# Recognising a mixed polar and apolar surface on ribosomal protein bL25

A surface that mixes exposed hydrocarbon with charge poses a double problem: a partner must cover the apolar groups while compensating the charged ones for any water they lose. Large ribosomal subunit protein bL25 from Gammaproteobacteria presents such a site, with aliphatic, aromatic and acidic side chains on its strands and basic ones on a neighbouring helix. The binder considered here is a helical miniprotein of 68 residues.

Target sequence: MSNEFLLNAESRSDTGKGASRRLRRLQERVPGILYGGEAEPQMISVELRELKKALENEAFYSHILTLKLDGADVQAVLRDMQRHPAKGHPLHVDLLRVDKTHKITMSVPLHFTNEESSIGVKKQGGEIQHNFAEVEVSCLPQHLPEFIEVDMANAELDSVVHLSDLKLPKGVELTQLALGEDHDQPVAAVHQPKVRASSDDDDAAEGEEAASEE

Starting binder sequence: SDEFFKAVVRNPRRLERFVERVRRYQRDDPSAAERVLLALEAYGEFFSDGEEEGYSRLARELERIIRQ

The predicted pose of the binder on its target:
Amino acid sequence: MSNEFLLNAESRSDTGKGASRRLRRLQERVPGILYGGEAEPQMISVELRELKKALENEAFYSHILTLKLDGADVQAVLRDMQRHPAKGHPLHVDLLRVDKTHKITMSVPLHFTNEESSIGVKKQGGEIQHNFAEVEVSCLPQHLPEFIEVDMANAELDSVVHLSDLKLPKGVELTQLALGEDHDQPVAAVHQPKVRASSDDDDAAEGEEAASEE
Amino acid sequence: SDEFFKAVVRNPRRLERFVERVRRYQRDDPSAAERVLLALEAYGEFFSDGEEEGYSRLARELERIIRQ
């Protein structure tokens, strides 16, 4: 059963924060840009209602879309999105053109399974810590997985699962490992539980990349 | 996030570093500066009056990169 994702778009030419606000408020459309591939970047807009409906499906973030732009079909992925700071609705979208012959880079969520039944947790009294919720992959669009499963069943106390330990689908590479073996960072670890500590010991901000393109 | 852009526009040194980072990305991806500019504009209505000078400076620098 195919999971085709469709989104209707229109070209636009107005720019600036005033034009973008008027588009959202008066026409109820979300401004965006279609970029990449062999063509020049193109400013677009999408109906807010249609985009919000599409975003209800989490798979929309990790699948190839068919963008219907002024009557033509374009294959694209949702690369980035800006949301209203308080209300969360879309303010702007970045769509990357894709084709079957060029690799893309996407963030893919990790699904940790068998945690409660793991040797380290069930038999050894350990606690699992997740260092990443998602990983960046490079693959052809048709090989893009919805998620990467991390099976913790055989994880023992004091063990560490690294990026190199992940079981990847065929055609999928981790971009961090492509930088070298010294980028083989821990994904999850099983450690001894500590005395009830505050949540600030669990601050995950260290892994946040500088978001110059957001 | 809007907080990232606000932090950049409030601090001239951060603004300069960010522009250089975008210039580096532009070398590998000709759409980079335009995408950053459009993202900045999406948050434009949430900047305070005290942040408008920084916003305008950042927008001009991004436009220069785009034209190169």
């Amino acid at each position: 059963m195919s999971n085709e994702f469709l989104l209707n778009a229109e070209s636009r030419s107005d720019t600036g924060k005033g034009a973008s606000r008027r588009l959202r408020r008066l026409q109820e459309r979300v401004p965006g840009i279609l970029y990449g591939g062999e063509a020049e970047p193109q400013m677009i807009s999408v109906e807010l209602r249609e985009l919000k409906k599409a975003l209800e499906n989490e798979a929309f973030y990790s699948h190839i879309l068919t963008l219907k732009l002024d009557g033509a079909d374009v294959q694209a992925v949702l690369r980035d999105m800006q949301r209203h700071p308080a209300k969360g609705h879309p303010l702007h979208v970045d769509l990357l053109r894709v084709d079957k012959t060029h690799k893309i880079t996407m963030s893919v969520p990790l699904h940790f399974t068998n945690e409660e039944s793991s040797i380290g947790v069930k038999k050894q009294g350990g606690e699992i810590q997740h260092n990443f919720a998602e990983v960046e992959v490079s693959c052809l669009p048709q090989h893009l997985p919805e998620f990467i499963e991390v099976d913790m069943a055989n994880a023992e106390l004091d063990s560490v699962v690294h990026l190199s330990d992940l079981k990847l689908p065929k055609g999928v590479e981790l971009t961090q490992l492509a930088l070298g073996e010294d980028h083989d960072q821990p994904v999850a670890a099983v450690h001894q539980p500590k005395v009830r500590a505050s949540s600030d010991d669990d601050d995950a901000a260290e892994g946040e990349e500088a978001a110059s393109e957001e | 996030s809007d907080e990232f852009f606000k932090a950049v526009v409030r601090n001239p040194r951060r603004l300069e570093r960010f522009v250089e980072r975008v210039r580096r990305y532009q070398r590998d991806d000709p759409s980079a500066a335009e995408r950053v500019l459009l993202a900045l504009e999406a948050y434009g209505e949430f900047f305070s009056d005290g942040e408008e000078e920084g916003y305008s400076r950042l927008a001009r620098e991004l436009e220069r990169i785009i034209r190169q």

All structures are predicted, and every effect on binding is computed from them rather than measured. Each mutant is compared with the parent sequence, meaning the best design up to that point, and mutations always refer to the binder.

## 1. A39K/E52M

By the model's reckoning, A39K/E52M binds about as well as the parent sequence, which is retained. In helix 3, A39 rests against target Q82; lysine keeps that contact and adds salt bridges to target D80 and D94. In helix 4, methionine replaces the salt bridge between E52 and target K17 with simple packing. Gain and loss may offset each other, but this pair cannot establish that.

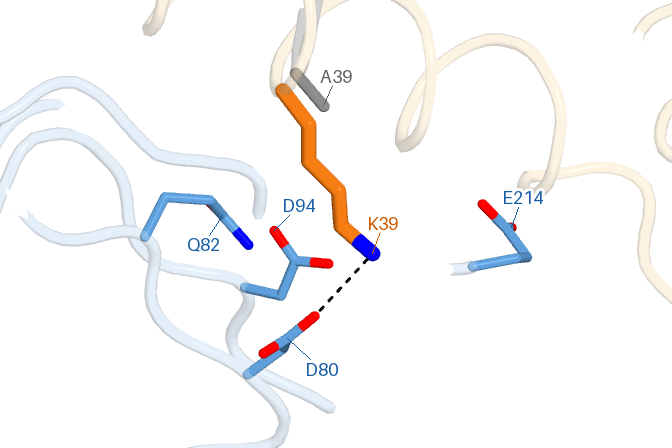
A39K beside target D80, Q82 and D94, with the old side chain gray, the new one orange and target residues blue. Throughout, dashed lines are the polar contacts of just the one model drawn; the text follows the consensus of the predictions, so the two can differ.

## 2. R35V/E41S

R35V/E41S gives a far looser predicted binder and is set aside. In the parent's helix 3, R35 lies across target I33 and Y35 and pairs with target D94, while E41 hydrogen-bonds to the backbone of target G16 and touches target K17. The shorter replacements probably lack this reach, but the mutant cannot be placed reliably, and neither mutation can be singled out.

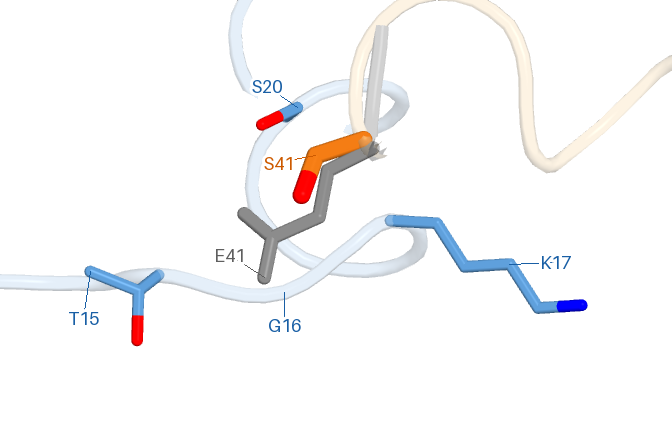
E41S, laid onto the parent's pose, near target T15, G16, K17 and S20.

## 3. R35S/V36T

R35S/V36T is expected to make the binder much less potent, and the parent sequence stands. Serine is too small to span target I33, Y35 and D94 as R35 does. Binder V36 has no lasting target contact, although a polar threonine could disturb the binder's own packing. With no dependable model of the complex, both explanations are inferences.

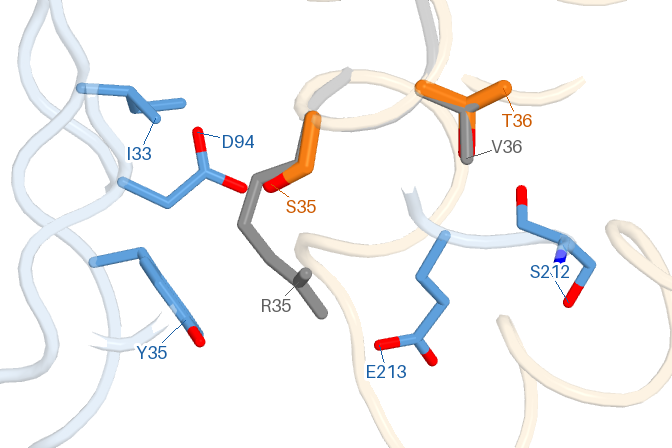
R35S and V36T, superposed on the parent's pose, with target I33, Y35 and D94.

## 4. R35I/E45Y

The R35I/E45Y mutant loses a great deal of predicted affinity and is not kept. E45, in the loop after helix 3, normally lies against target R21 and forms a salt bridge with target R24. Tyrosine removes that charge, while isoleucine at binder position 35 offers hydrocarbon without arginine's length or polar tip. Either change could explain why no convincing binding mode emerges.

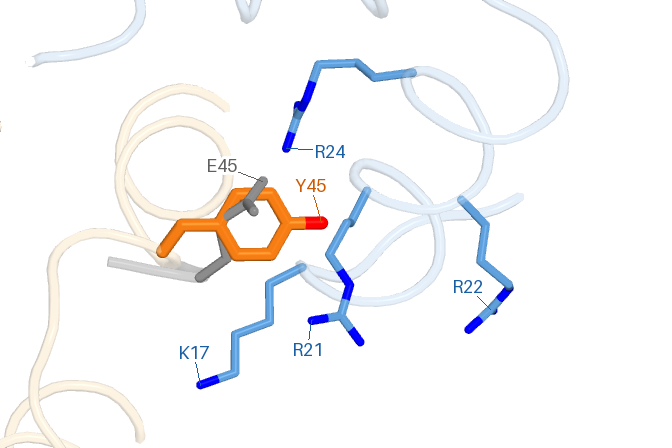
E45Y, laid onto the parent's pose, among target K17, R21, R22 and R24.

## 5. D2L/Y25E

The computed verdict on D2L/Y25E is a gain, and this mutant becomes the parent sequence. Position 2 in helix 1 touches target P85 before and after, and leucine plausibly suits the apolar proline ring better than aspartate does. Position 25 in helix 2 has no persistent target contact in either form, and binder E45 stops packing against target R21. The leucine offers the simpler explanation, but its contribution is not isolated.

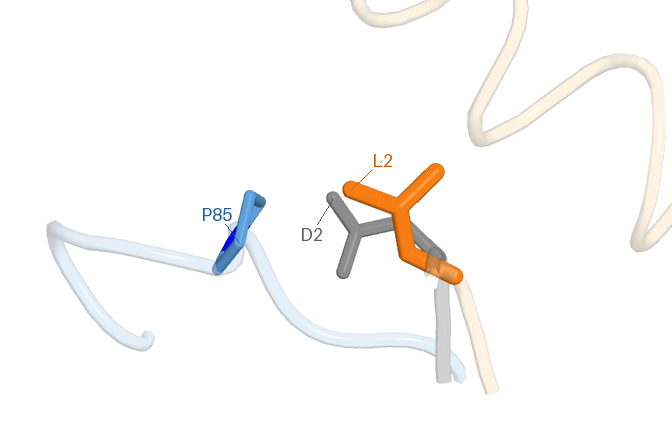
D2L beside target P85.

## 6. A39L/Y43F

With A39L/Y43F, predicted binding worsens sharply, so neither mutation is carried forward. Both parent residues contact target Q82, and Y43 also meets target L91. The mutant's placement is uncertain. Leucine may push uncharged bulk toward the target's aspartates, and phenylalanine lacks a hydroxyl that may suit the neighbouring glutamine.

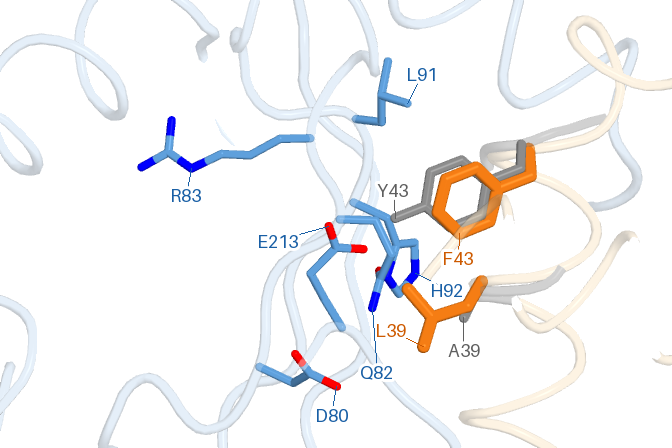
A39L and Y43F, superposed on the parent's pose, with target D80, Q82, L91 and H92.

## 7. F46N

The model rates F46N a far weaker binder than the parent sequence, which stays. From its loop, F46 lays an aromatic ring against target H84 and P85. Asparagine is smaller and strongly hydrated, and the mutant has no well-defined complex. As the only mutation, it accounts for the loss, probably by removing apolar cover from this target loop.

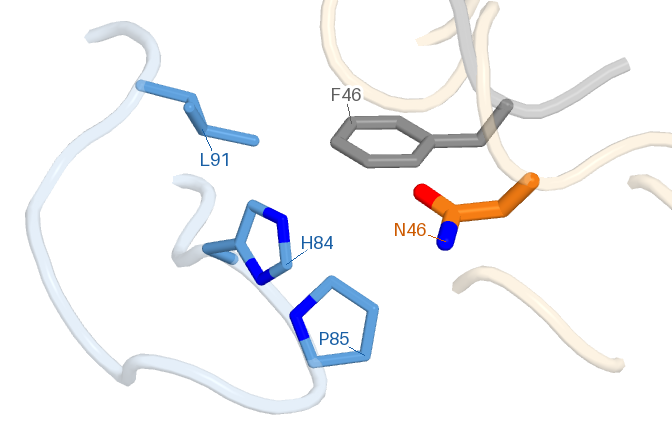
F46N with target H84, P85 and L91.

## 8. R35A/E45K

R35A/E45K yields a much looser binder in the prediction and is dropped. In this parent, R35 packs against target I33, Y35 and D94, whereas E45 only grazes target R21, R24 and R25. Alanine would remove most of the packing, and lysine would face like charges, though no reliable structure confirms either effect. Every replacement of R35 so far accompanies a large loss, which implicates the arginine even though it is never changed alone.

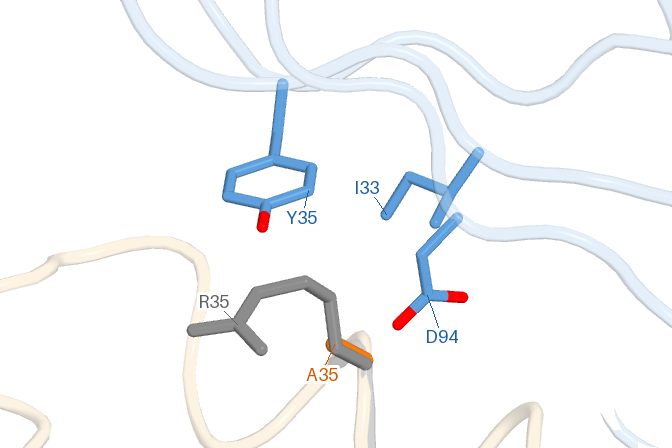
R35A, laid onto the parent's pose, with target I33, Y35 and D94.

## 9. A42L

A42L is predicted to leave the binder far less potent, and alanine is kept. The methyl group of A42 in helix 3 sits against target L91 and H92. Leucine offers more apolar surface, yet the model cannot dock the mutant with confidence. The likely reason is steric: the helix approaches the target strand too closely to admit a larger group.

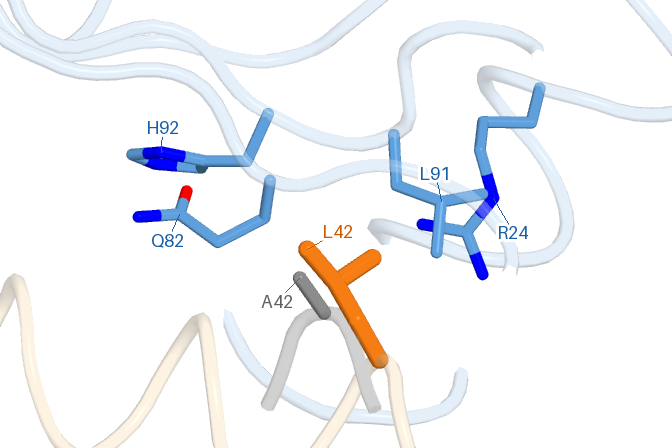
A42L with target R24, Q82, L91 and H92.

## 10. A39K

The A39K mutant gains predicted affinity and becomes the parent sequence. Lysine preserves the contact with target Q82 and again bridges to target D80 and D94, while binder R35 withdraws from D94. Elsewhere, A42 gains a backbone hydrogen bond to target R24, E45 returns to target R21, and F46 reaches target L91.

Here the credit belongs to the lysine, most likely because it complements the acidic patch. The neutral result of mutant 1 could reflect either the accompanying E52M or the different parent.

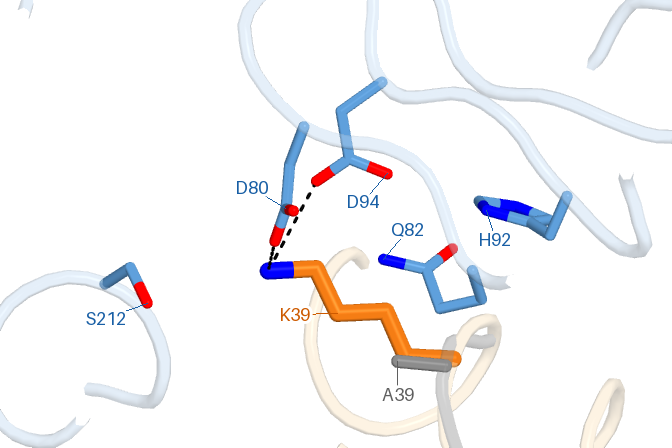
A39K with target D80, Q82, H92 and D94.

## 11. R21K/F46N

For R21K/F46N the prediction is a large loss, leaving the parent sequence unchanged. Binder R21, in helix 2, touches the target's terminal E214, and F46 now covers target H84, P85 and L91. The mutant adopts no trustworthy pose. Since F46N is highly damaging alone, the result says little about the conservative exchange of arginine for lysine.

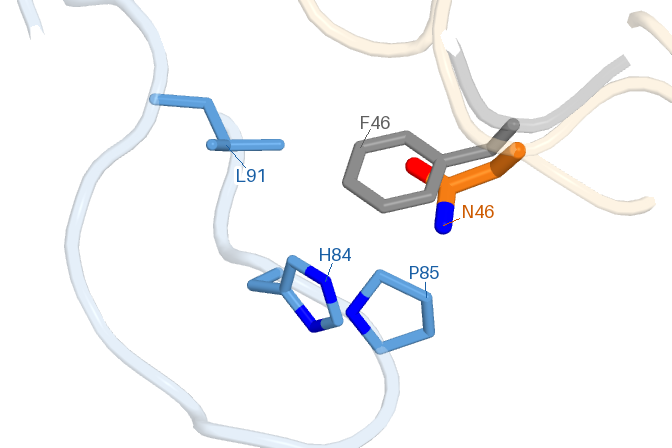
F46N beside target H84, P85 and L91.

## 12. E25R/E41D

With E25R/E41D, modelled binding worsens, and the pair is not adopted. E25 only brushes target E214, whereas arginine packs against target A210 and hydrogen-bonds to its backbone. At binder position 41, the shorter aspartate keeps the hydrogen bond to target G16 but loses contact with target K17. Either mutation may be responsible, and the added contact near the target's C terminus does not prevent the decline.

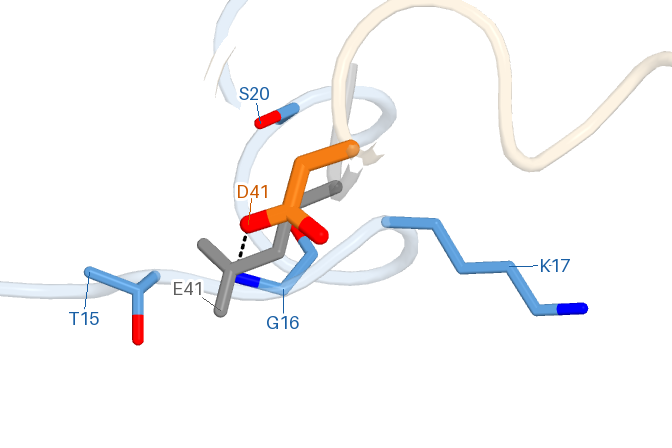
E41D with target T15, G16, K17 and S20.

## 13. F18L/R21Q

In the model's estimation, F18L/R21Q is about as good a binder as the parent sequence, which is retained. Binder position 18 makes no sustained target contact with either side chain. Glutamine at position 21 gives up target E214, and F46 slips away from target L91. Neither lost contact appears essential.

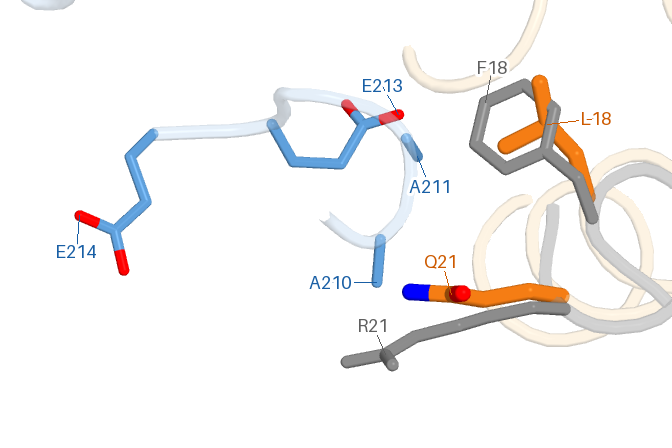
R21Q and F18L with target A210, A211, E213 and E214.

## 14. E34L/G50A

E34L/G50A produces a tighter predicted binder, which becomes the parent sequence. Position 34 in helix 3 continues to pack against target I33, but now presents hydrocarbon to it in place of a carboxylate. Position 50 in helix 4 has no steady target contact before or after, although alanine generally stabilises a helix relative to glycine. Either effect could contribute, and the gain comes despite F46 losing contact with target L91.

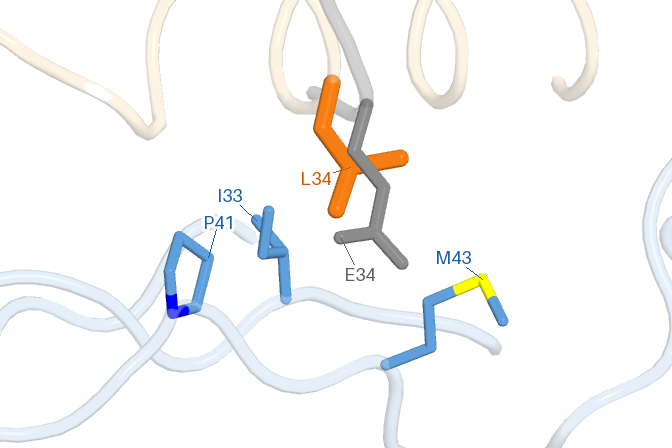
E34L with target I33, P41 and M43.

## 15. S1H/E41D

S1H/E41D is expected to leave potency about the same, and it is not carried forward. The binder's first residue loses a marginal contact with target E209, while aspartate reproduces the hydrogen bond and packing of E41 at target G16. Elsewhere, L34 reaches target M43, F46 regains target L91, and Y55 hydrogen-bonds to the backbone of target K17, without evident net benefit.

In this parent E41 already lacks its contact with target K17, so shortening it may cost less than in mutant 12. The different partner mutation could equally explain the contrast.

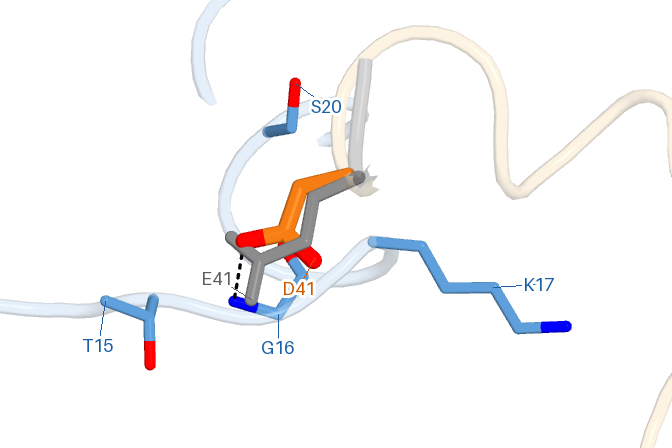
E41D beside target T15, G16, K17 and S20.

## 16. R21M/A42L

The R21M/A42L mutant loses much of its computed affinity and is set aside. Binder position 21 has no stable target contact in either form. Leucine at 42 touches target Q82 and L91 but forfeits alanine's contact with target H92 and its backbone hydrogen bond to target R24. K39 also loses its salt bridge to target D80, and Y43 leaves target L91. Together with mutant 9, this suggests that bulk at position 42 displaces helix 3.

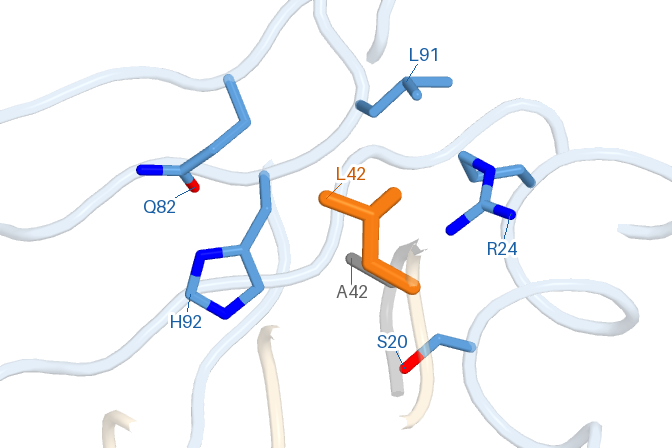
A42L with target S20, R24, Q82, L91 and H92.

## 17. F4M/E52M

The prediction for F4M/E52M is no appreciable change, so the parent sequence stays. Neither residue at binder position 4 holds a target contact. Methionine at 52 reduces the salt bridge with target K17 to a glancing touch, and E45 ceases to pack against target R21. The K17 ion pair seems dispensable here, perhaps because water competes for its charges.

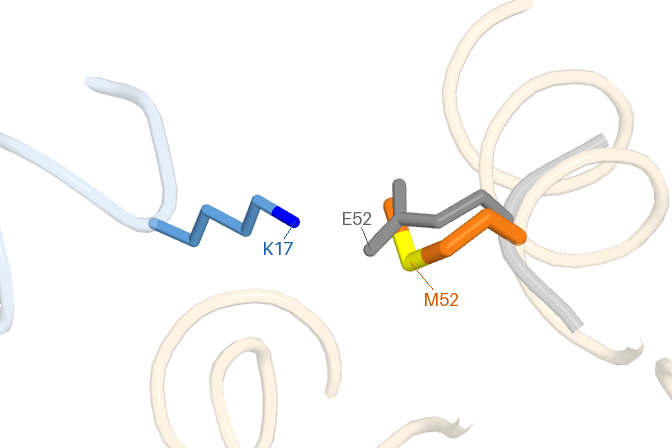
E52M beside target K17.

## 18. F46P

With F46P, predicted binding worsens, and phenylalanine is retained. Proline fails to maintain the contacts with target H84 and P85, and the adjacent E45 loses its salt bridge to target R24. Like asparagine, proline removes the aromatic surface, and its constrained backbone may also reshape the binder's loop.

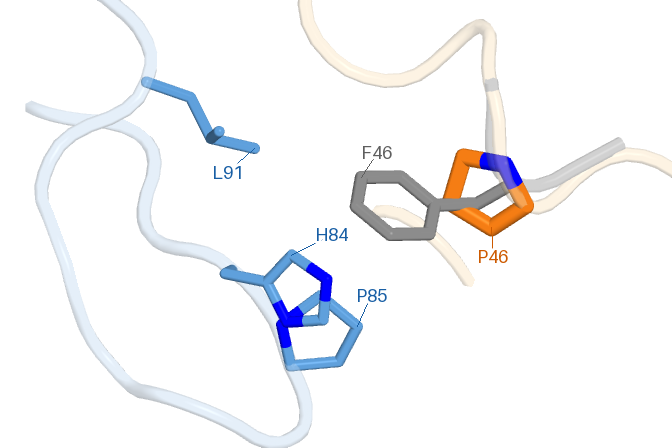
F46P with target H84, P85 and L91.

## The preferred design and its interface

The best design is mutant 14, which carries D2L/Y25E/E34L/A39K/G50A relative to the start. It is predicted to bind far better than the starting sequence, and its interface is modelled with confidence.

Final binder sequence: SLEFFKAVVRNPRRLERFVERVRREQRDDPSAALRVLLKLEAYGEFFSDAEEEGYSRLARELERIIRQ

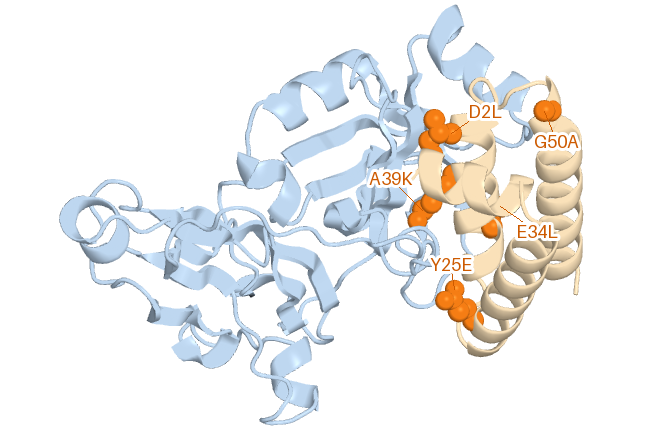
The whole final complex, with the target pale blue, the binder pale orange and side chains that differ from the start shown as orange spheres.

The predictions favor an interface carried by binder helix 3 and the loop that follows it. The firmest preferences, each supported by a single mutation, are a lysine at 39 for target D80 and D94, a small alanine at 42 against target L91 and H92, and an aromatic ring at 46 over target H84 and P85.

Evidence from paired mutations favors keeping arginine at 35 across target I33 and Y35, and placing leucines at 2 and 34 against target P85 and I33, respectively. In the final model, L38 and Y43 extend the packing over the target strands, while acidic residues at 41 and 45 meet the backbone of target G16 and the charge of target R24.

The changes to avoid are added bulk at 42, loss of the ring at 46 and, probably, a short side chain at 35. Contacts with the target's C-terminal tail and the salt bridge from binder E52 appear to matter less to predicted binding.